Client: The target is a hydrolase from Mycobacteriales: MNAGALIAGTAGAPTVMLIHGLASSYRVWDRVVPKIEQGADIVAAQLESEHSIERDADDAAALLRSPAVIVGHSRGGLVATALAERHPELVSALLLLCPPWSLASRLSARTPIERVLALPGVGELIWAMASPERQRAAQQSAFGPSVSVPDQFVDDLRARGRRNFVRSTQAIDTYLGARTLADRLTSLPVPTELVVGGLDARVASPAREFASVRHATVRVLPRVGHTPPWEAPDMVAEAIGRTLRSTTSATSSCNAASFGRDNTRLPGPQPLTRPYPTTNGMDHEDL

The starting minibinder is: GYESKIFDKADNEKLAELVVKYFGYQKPDDSAVWIEIKNGKLIIHYKKEYLKDVERLIEESRRQ

This is the structural model for those sequences.
């Protein structure tokens, strides 16, 4: 089992980790990375996502060399939360973008498609017969109704495949079924912001659910759907920048010498120009 | 930039729903308004050109 990352931004700047969502890749951040690279040392994780949320969190933790602001989109928001639960010393703040927050919050789970795709035989047949056009139509719910579904989002879904989709979805349900997101965040004294879309067709509004979580703030963007890093990259970049400034201020008053070293990473951005393959531990290093 | 109106009840769902409905579906400006919920308060951030729209939605939220 292997996790990788796109390393970008400015070595020695405060560290931000970006965690993609369900059936996705680090490339969900393509519109955000250029907007934050001057002020951040960026670790954009590429996770296998075929195991538990907790295991994904441990894999993500292994990619970090210093405490970081952890930004998670959708399923990646649960991974970010688990990272804070299991490795609190590595997490200076959480920024969660459209995270599912309870079993009931998952609006897409109210239709049978996820359950049908999980069925042996039938699910495989339905997946194999789905054209890219049909998959694009199904993926519209990941975006506001006026946003064209990016080819990359369809390509990532297809590259992940049915098994990955089913397992990744089941991991969400297991994690939230054990404890809701609000309950988990109440137990975690880490600064937390949720940024959610008013037009999100996949996850119900968390505003009431988190109103009493003292260290959490909810920001609602009325015209945004389920994927703020694509639909509102300026707003996401602003939230990241604000969070980094807030944590850097607090850190420098306590442990300034522990952060901001600029001698441990390759210079400049090293963007990945090819799709990340999904691996199961087999020898596929040539991709 | 943004002006703000602050409400002591963070769970004022009717106002939040009206703001999302109007600015999410009916106005084309992606950055006209956004909502913040923090410390039990509801905060509406808006560009000043939308002040009258925001005021109307507040009044509407108070009707039955």
């Amino acid at each position: 089992m292997n996790a990788g990352a796109l390393i970008a931004g400015t070595a020695g700047a405060p560290t931000v980790m970006l965690i993609h969502g369900l059936a996705s890749s680090y490339r969900v951040w393509d519109r955000v990375v250029p907007k934050i690279e001057q002020g951040a040392d960026i670790v954009a994780a590429q996770l296998e996502s075929e195991h538990s949320i907790e295991r994904d969190a441990d894999d993500a933790a292994a990619l970090l060399r210093s405490p970081a602001v952890i930004v998670g989109h959708s399923r990646g928001g649960l991974v970010a939360t688990a990272l804070a639960e299991r490795h609190p010393e590595l997490v200076s703040a959480l920024l969660l973008l459209c995270p599912p927050w309870s079993l009931a919050s998952r609006l897409s789970a109210r239709t049978p498609i996820e359950r049908v795709l999980a069925l042996p035989g039938v699910g495989e047949l339905i997946w194999a017969m789905a054209s890219p056009e049909r998959q694009r139509a199904a993926q519209q719910s990941a975006f506001g109704p006026s946003v064209s579904v990016p080819d990359q989002f369809v390509d990532d879904l297809r590259a992940r495949g049915r098994r990955n989709f089913v397992r990744s979805t089941q991991a969400i349900d297991t994690y939230l079924g054990a404890r809701t997101l609000a309950d988990r965040l109440t137990s975690l004294p880490v600064p937390t912001e949720l940024v959610v879309g008013g037009l999100d067709a996949r996850v119900a509004s968390p505003a009431r659910e988190f109103a009493s979580v003292r260290h959490a703030t909810v920001r609602v963007l009325p015209r945004v759907g389920h994927t703020p890093p694509w639909e509102a990259p300026d707003m996401v970049a602003e939230a990241i920048g604000r969070t980094l400034r807030s944590t850097t201020s607090a850190t420098s008053s306590c442990n300034a010498a522990s952060f901001g070293r600029d001698n441990t990473r390759l210079p400049g951005p090293q963007p990945l120009t090819r799709p990340y393959p999904t691996t199961n531990g087999m020898d596929h290093e040539d991709l | 930039g943004y002006e703000s109106k602050i409400f002591d009840k963070a769970d004022n769902e009717k106002l939040a729903e009206l703001v999302v409905k109007y600015f999410g579906y009916q106005k084309p400006d992606d950055s006209a308004v956004w909502i913040e919920i923090k410390n039990g308060k509801l905060i509406i951030h808006y560009k000043k050109e939308y002040l009258k729209d925001v005021e109307r939605l507040i009044e509407e939220s108070r009707r039955q």

Consultant: All structures and binding changes discussed here are computed predictions, unconfirmed by measurement.

Client: What does the binder mutation E36F do?

Consultant: It ranks far lower than the start. Glu36, on the binder's second strand, rests against target Thr217. With phenylalanine there is no reliable model of the complex, so a poor fit for the large nonpolar ring is only an inference.

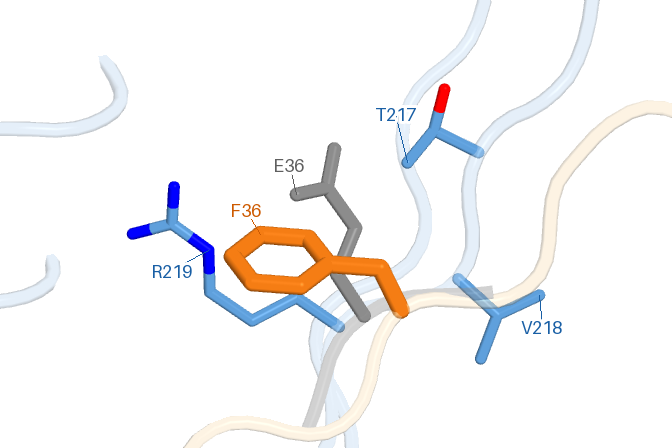
E36F near target Thr217, Val218 and Arg219, with the old side chain gray, the new one orange and target residues blue. The close-ups each come from a single predicted structure, whose polar contacts are dashed; only those that persist from model to model count as bonds in the text.

Client: And G24S/I37V?

Consultant: This variant ranks lower. In the binder's first helix, Ser24 trades glycine's backbone hydrogen bond to target Arg223 for one to the Pro222 backbone, and touches Leu199. Nearby, binder Phe23 settles against Pro222, while binder Val20 leaves target Gly198. On the strand, the shorter Val37 keeps target Ala211 and its backbone bond with Val218 but loses Ala207. Either mutation could be responsible.

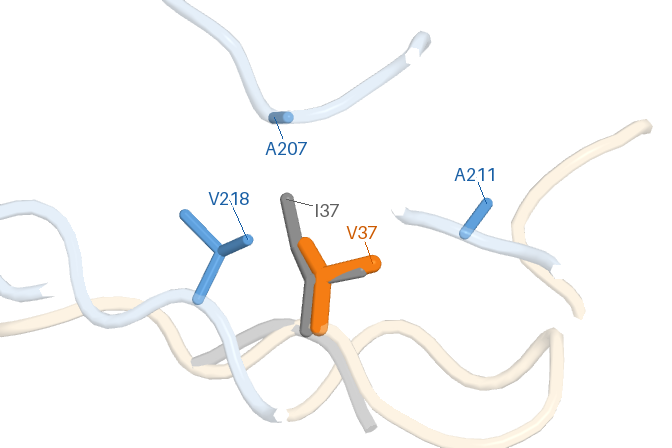
I37V beside target Ala207, Ala211 and Val218.

Client: How does F23V/K27R fare?

Consultant: It ranks far lower. Binder Phe23 originally grazes target Pro222 and Arg223, while the backbone of Lys27, in a binder loop, hydrogen-bonds to Arg223. The variant cannot be placed reliably, leaving the cause unresolved.

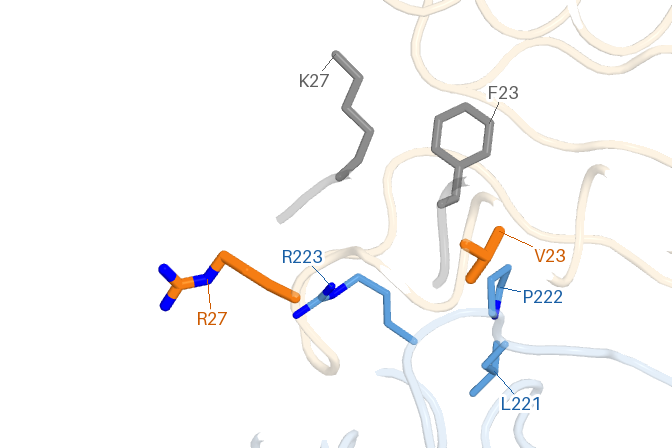
F23V/K27R laid onto the earlier pose, near target Leu221, Pro222 and Arg223.

Client: What about P28K/E36W?

Consultant: It also ranks far lower, with no dependable binding arrangement. Binder Pro28 only brushes target Arg223 beforehand. Tryptophan puts another ring where glutamate meets target Thr217, echoing E36F, though losing the loop's rigid proline could matter too.

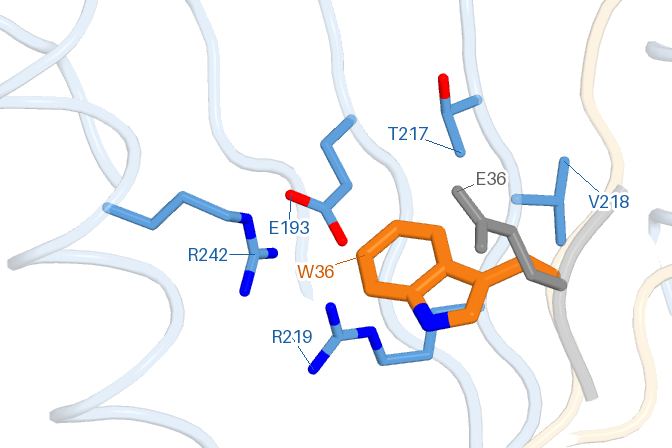
E36W laid onto the earlier pose, near target Thr217, Val218 and Arg219.

Client: And E36S?

Consultant: Serine ranks lower. It scarcely reaches target Thr217, which glutamate lies against, or the neighboring Val218 and Arg219. Binder Trp34 picks up a contact with target Leu221, but a short, uncharged side chain at 36 may offer this strand too little.

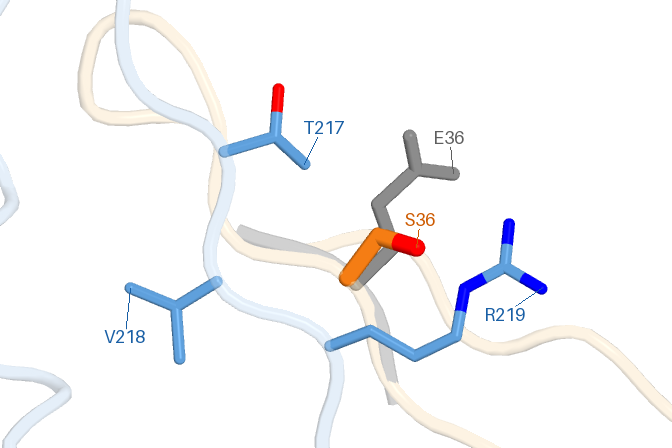
E36S opposite target Thr217, Val218 and Arg219.

Client: What does G24F do?

Consultant: It ranks far lower, so the starting design remains the running best. Binder Gly24 hydrogen-bonds through its backbone to target Arg223, whereas the variant yields no credible complex. Having no side chain, glycine can sit very close to another surface, and presumably there is no room for a ring here.

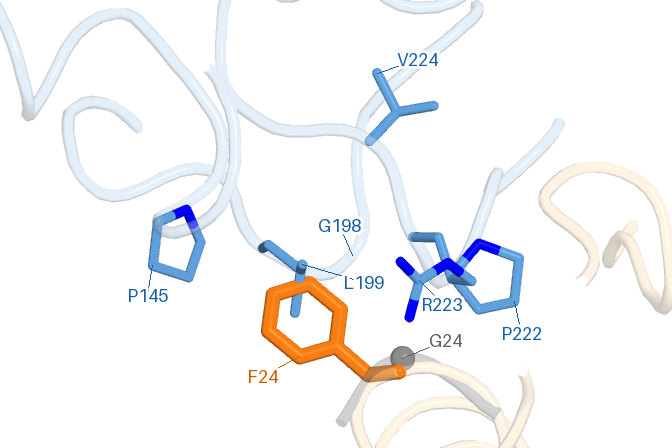
G24F laid onto the earlier pose, near target Leu199, Pro222 and Arg223.

Client: What happens with I35L?

Consultant: It ranks higher and becomes the running best. At this position on the binder's second strand, both residues pair with target Val220 through a backbone hydrogen bond and nestle against it. The unchanged contacts don't explain the gain; leucine, which branches farther from the backbone, may simply fit better.

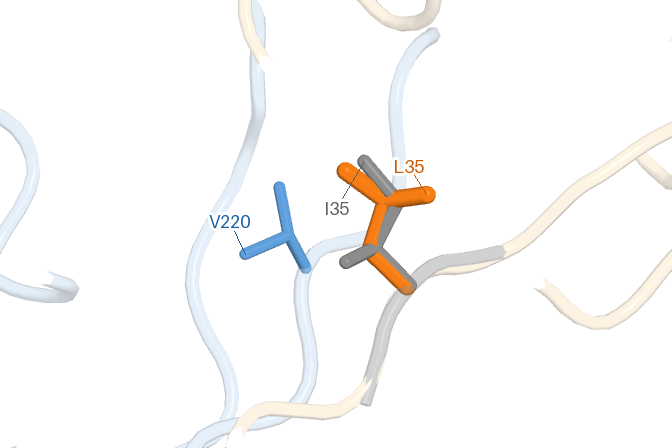
I35L beside target Val220.

Client: How about G24D on that background?

Consultant: That ranks far lower. Asp24 touches target Leu199 but loses glycine's hydrogen bond to Arg223. Binder Tyr25 also leaves Leu199, although binder Pro28 gains a backbone bond to Arg223 and binder Val20 reaches target Pro222. As with phenylalanine, and perhaps serine, adding a side chain seems to disturb a close backbone approach.

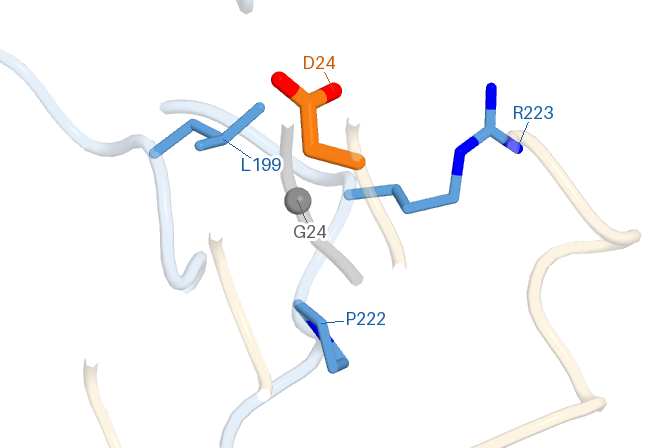
G24D near target Leu199, Pro222 and Arg223.

Client: And L35Y?

Consultant: Tyrosine ranks far lower. Leu35 sits against target Val220 and bonds to its backbone, whereas the variant has no trustworthy placement. This site accepts isoleucine and leucine but probably cannot accommodate a long aromatic side chain with a polar tip.

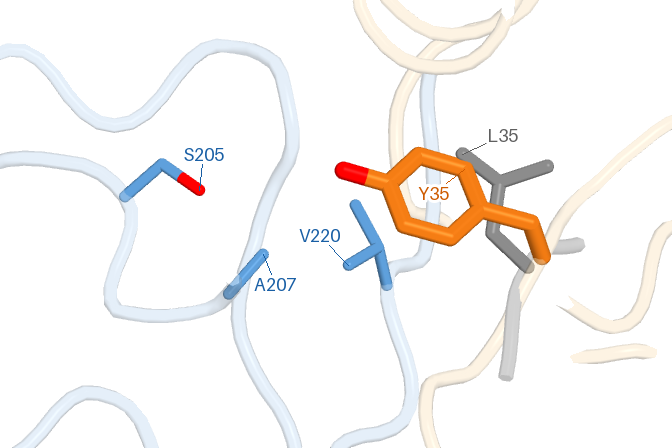
L35Y laid onto the earlier pose, near target Ser205, Ala207 and Val220.

Client: What does K9Y do?

Consultant: It ranks far higher and joins I35L in the running best. Lys9, in the binder's first helix, has no steady target contact. Tyrosine lies across Ala207, Arg208 and Ala211 of a target helix and hydrogen-bonds to the Arg208 backbone. The small alanines likely leave a shallow surface suited to a flat ring.

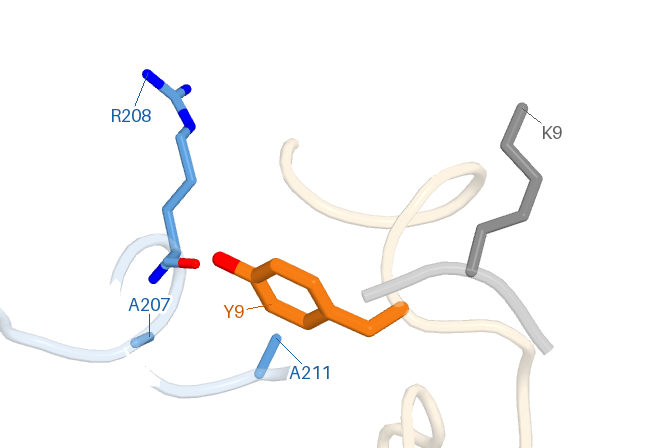
K9Y beside target Ala207, Arg208 and Ala211.

Client: And V20Y?

Consultant: That variant ranks far lower. Val20, farther along the same binder helix, touches target Gly198; tyrosine meets target Val220 instead, and binder Tyr9 loses its hydrogen bond. The added bulk may shift the helix.

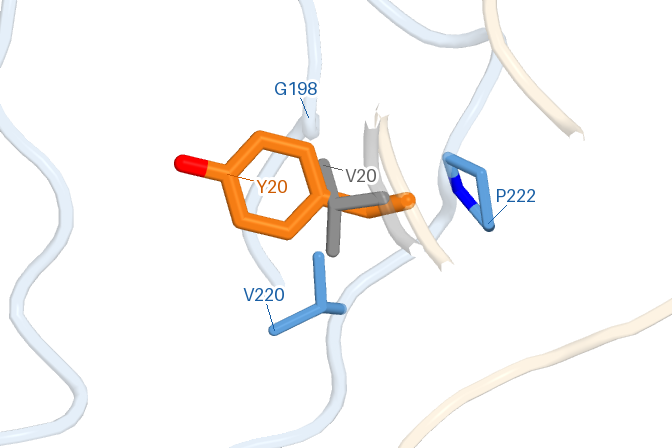
V20Y near target Gly198, Val220 and Pro222.

Client: How does D30E/W34E compare?

Consultant: It ranks about the same and is not kept. In the binder's loop, Glu30 loses aspartate's salt bridge to target Arg223 but touches Arg223 and Met235. On the strand, Glu34 retains tryptophan's contact with target Arg219, adds Leu221, and salt-bridges to Arg219, as binder Glu36 now does. Gains and losses may cancel.

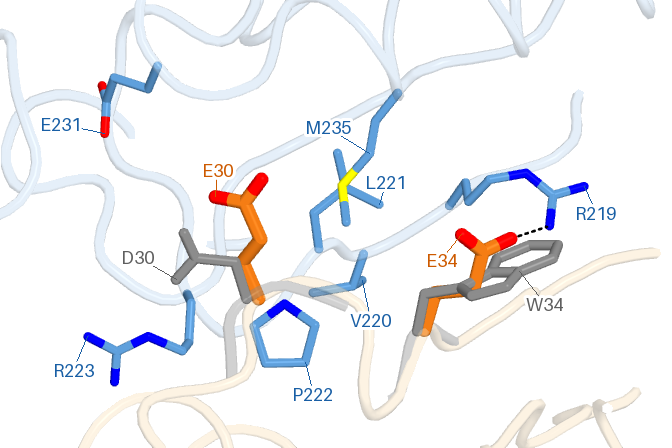
D30E/W34E near target Arg219, Leu221, Arg223 and Met235.

Client: What about V20W?

Consultant: Tryptophan ranks far lower, and its position on the target is uncertain. Like tyrosine, it is probably too large for valine's spot by target Gly198.

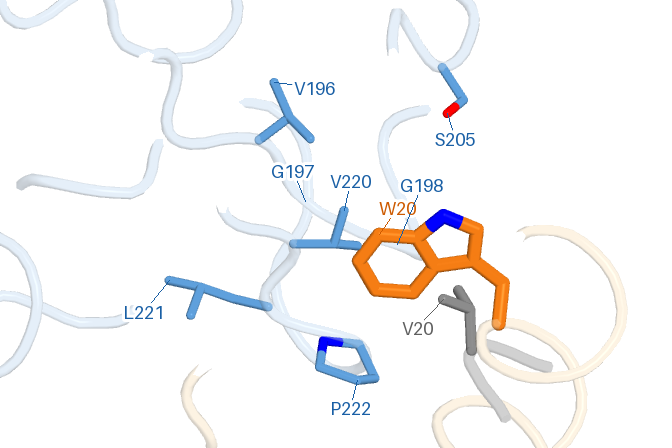
V20W laid onto the earlier pose, near target Gly198, Val220 and Pro222.

Client: And D30Y?

Consultant: It ranks about level, so the running best stands. Tyrosine exchanges aspartate's salt bridge to target Arg223 for contact with Arg223, Ala232 and Met235, apparently an even trade.

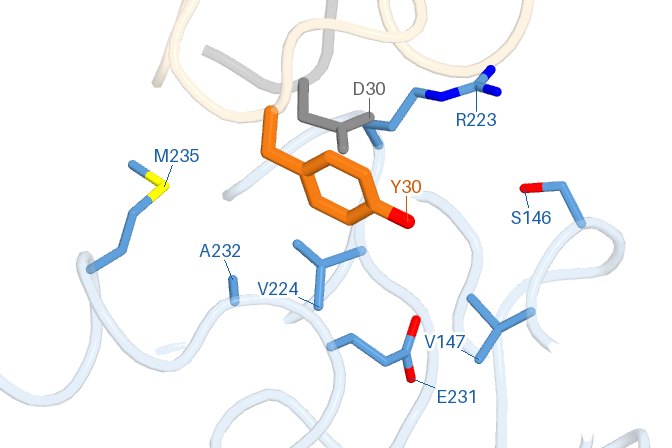
D30Y near target Arg223, Ala232 and Met235.

Client: What happens with D30I/W34I?

Consultant: The pair ranks higher, and both mutations carry forward. Ile30 gives up the salt bridge to target Arg223 and meets Val224 and Ala232. Ile34 touches target Leu221 and Met235 instead of Arg219, which now salt-bridges to binder Glu36. Covering this nonpolar patch with nonpolar side chains plausibly helps, but neither mutation can be credited alone.

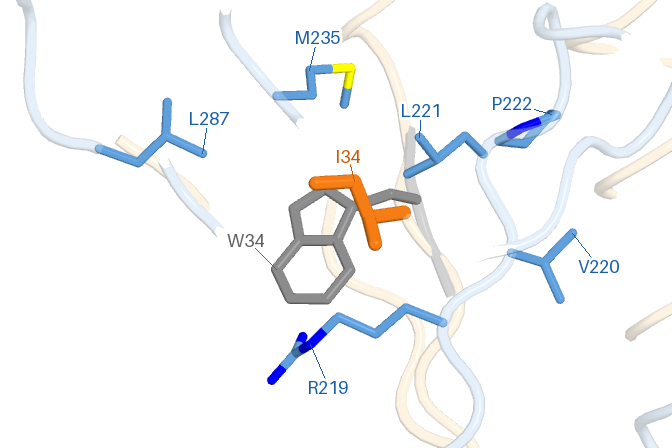
W34I near target Arg219, Leu221 and Met235.

Client: How about Y2I/E36D?

Consultant: Its rank is essentially unchanged, and it is not kept. Binder position 2, in a loop, makes no lasting contact with the target either way. Asp36 loses target Thr217 but keeps the Arg219 salt bridge, suggesting that a shorter side chain is tolerated if it stays acidic. Next door, binder Leu35 leans on target Pro222 instead of Val220.

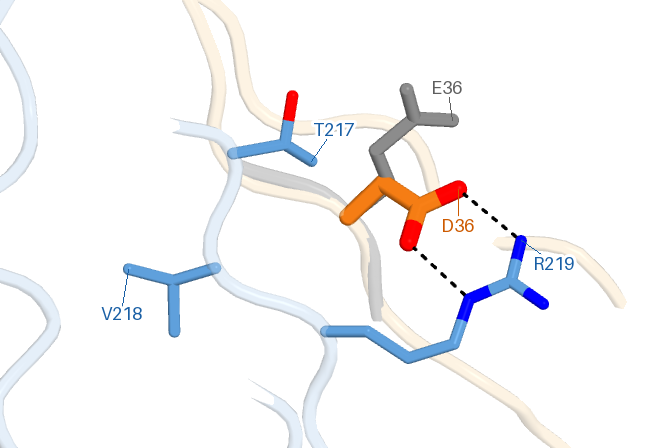
E36D opposite target Thr217, Val218 and Arg219.

Client: And V20L?

Consultant: It ranks about the same, leaving valine in place. In the running best, Val20 touches target Gly198 and Pro222. Leucine keeps Pro222 and swaps Gly198 for Val220, so modest aliphatic growth seems tolerated where rings are not.

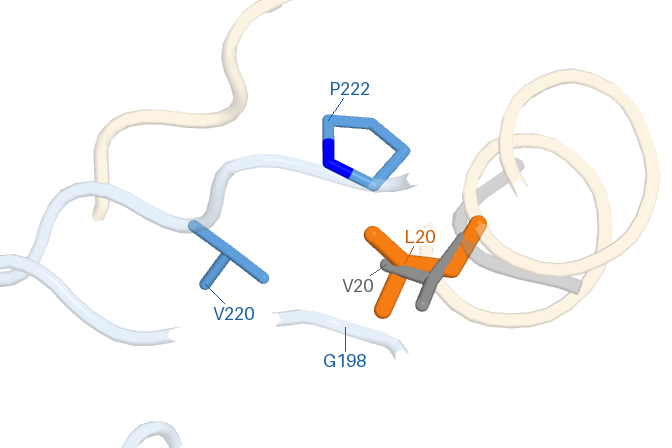
V20L near target Gly198, Val220 and Pro222.

Client: Which design is best overall?

Consultant: K9Y/D30I/W34I/I35L ranks far higher than the start, with a confidently predicted interface: GYESKIFDYADNEKLAELVVKYFGYQKPDISAVILEIKNGKLIIHYKKEYLKDVERLIEESRRQ

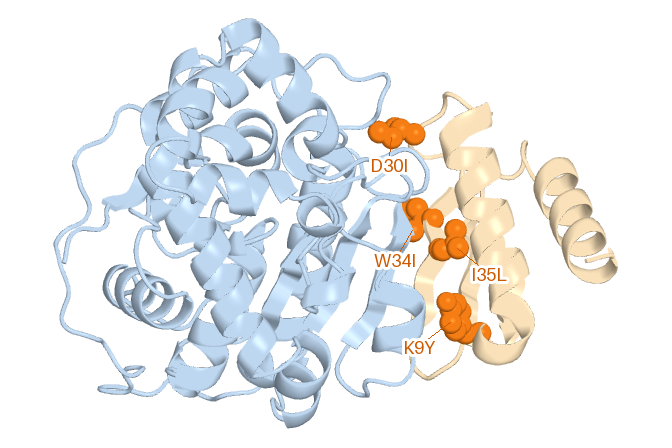
The final complex, with the target pale blue, the binder pale orange and side chains differing from the start as orange spheres.

Client: What does this target want from a binder?

Consultant: The predictions favor a strand whose Leu35 and Ile37 pair with the backbone of target Val220 and Val218, with an acidic residue at 36 facing Arg219. They favor binder Tyr9 against target Ala207, Arg208 and Ala211, and isoleucines together at 30 and 34 over the target's nonpolar Leu221, Val224, Ala232 and Met235. In the binder's first helix, they also prefer valine or leucine at 20, and glycine at 24 beside target Arg223. They disfavor aromatic rings at binder positions 20, 35 and 36, serine at 36, and added side chains at 24.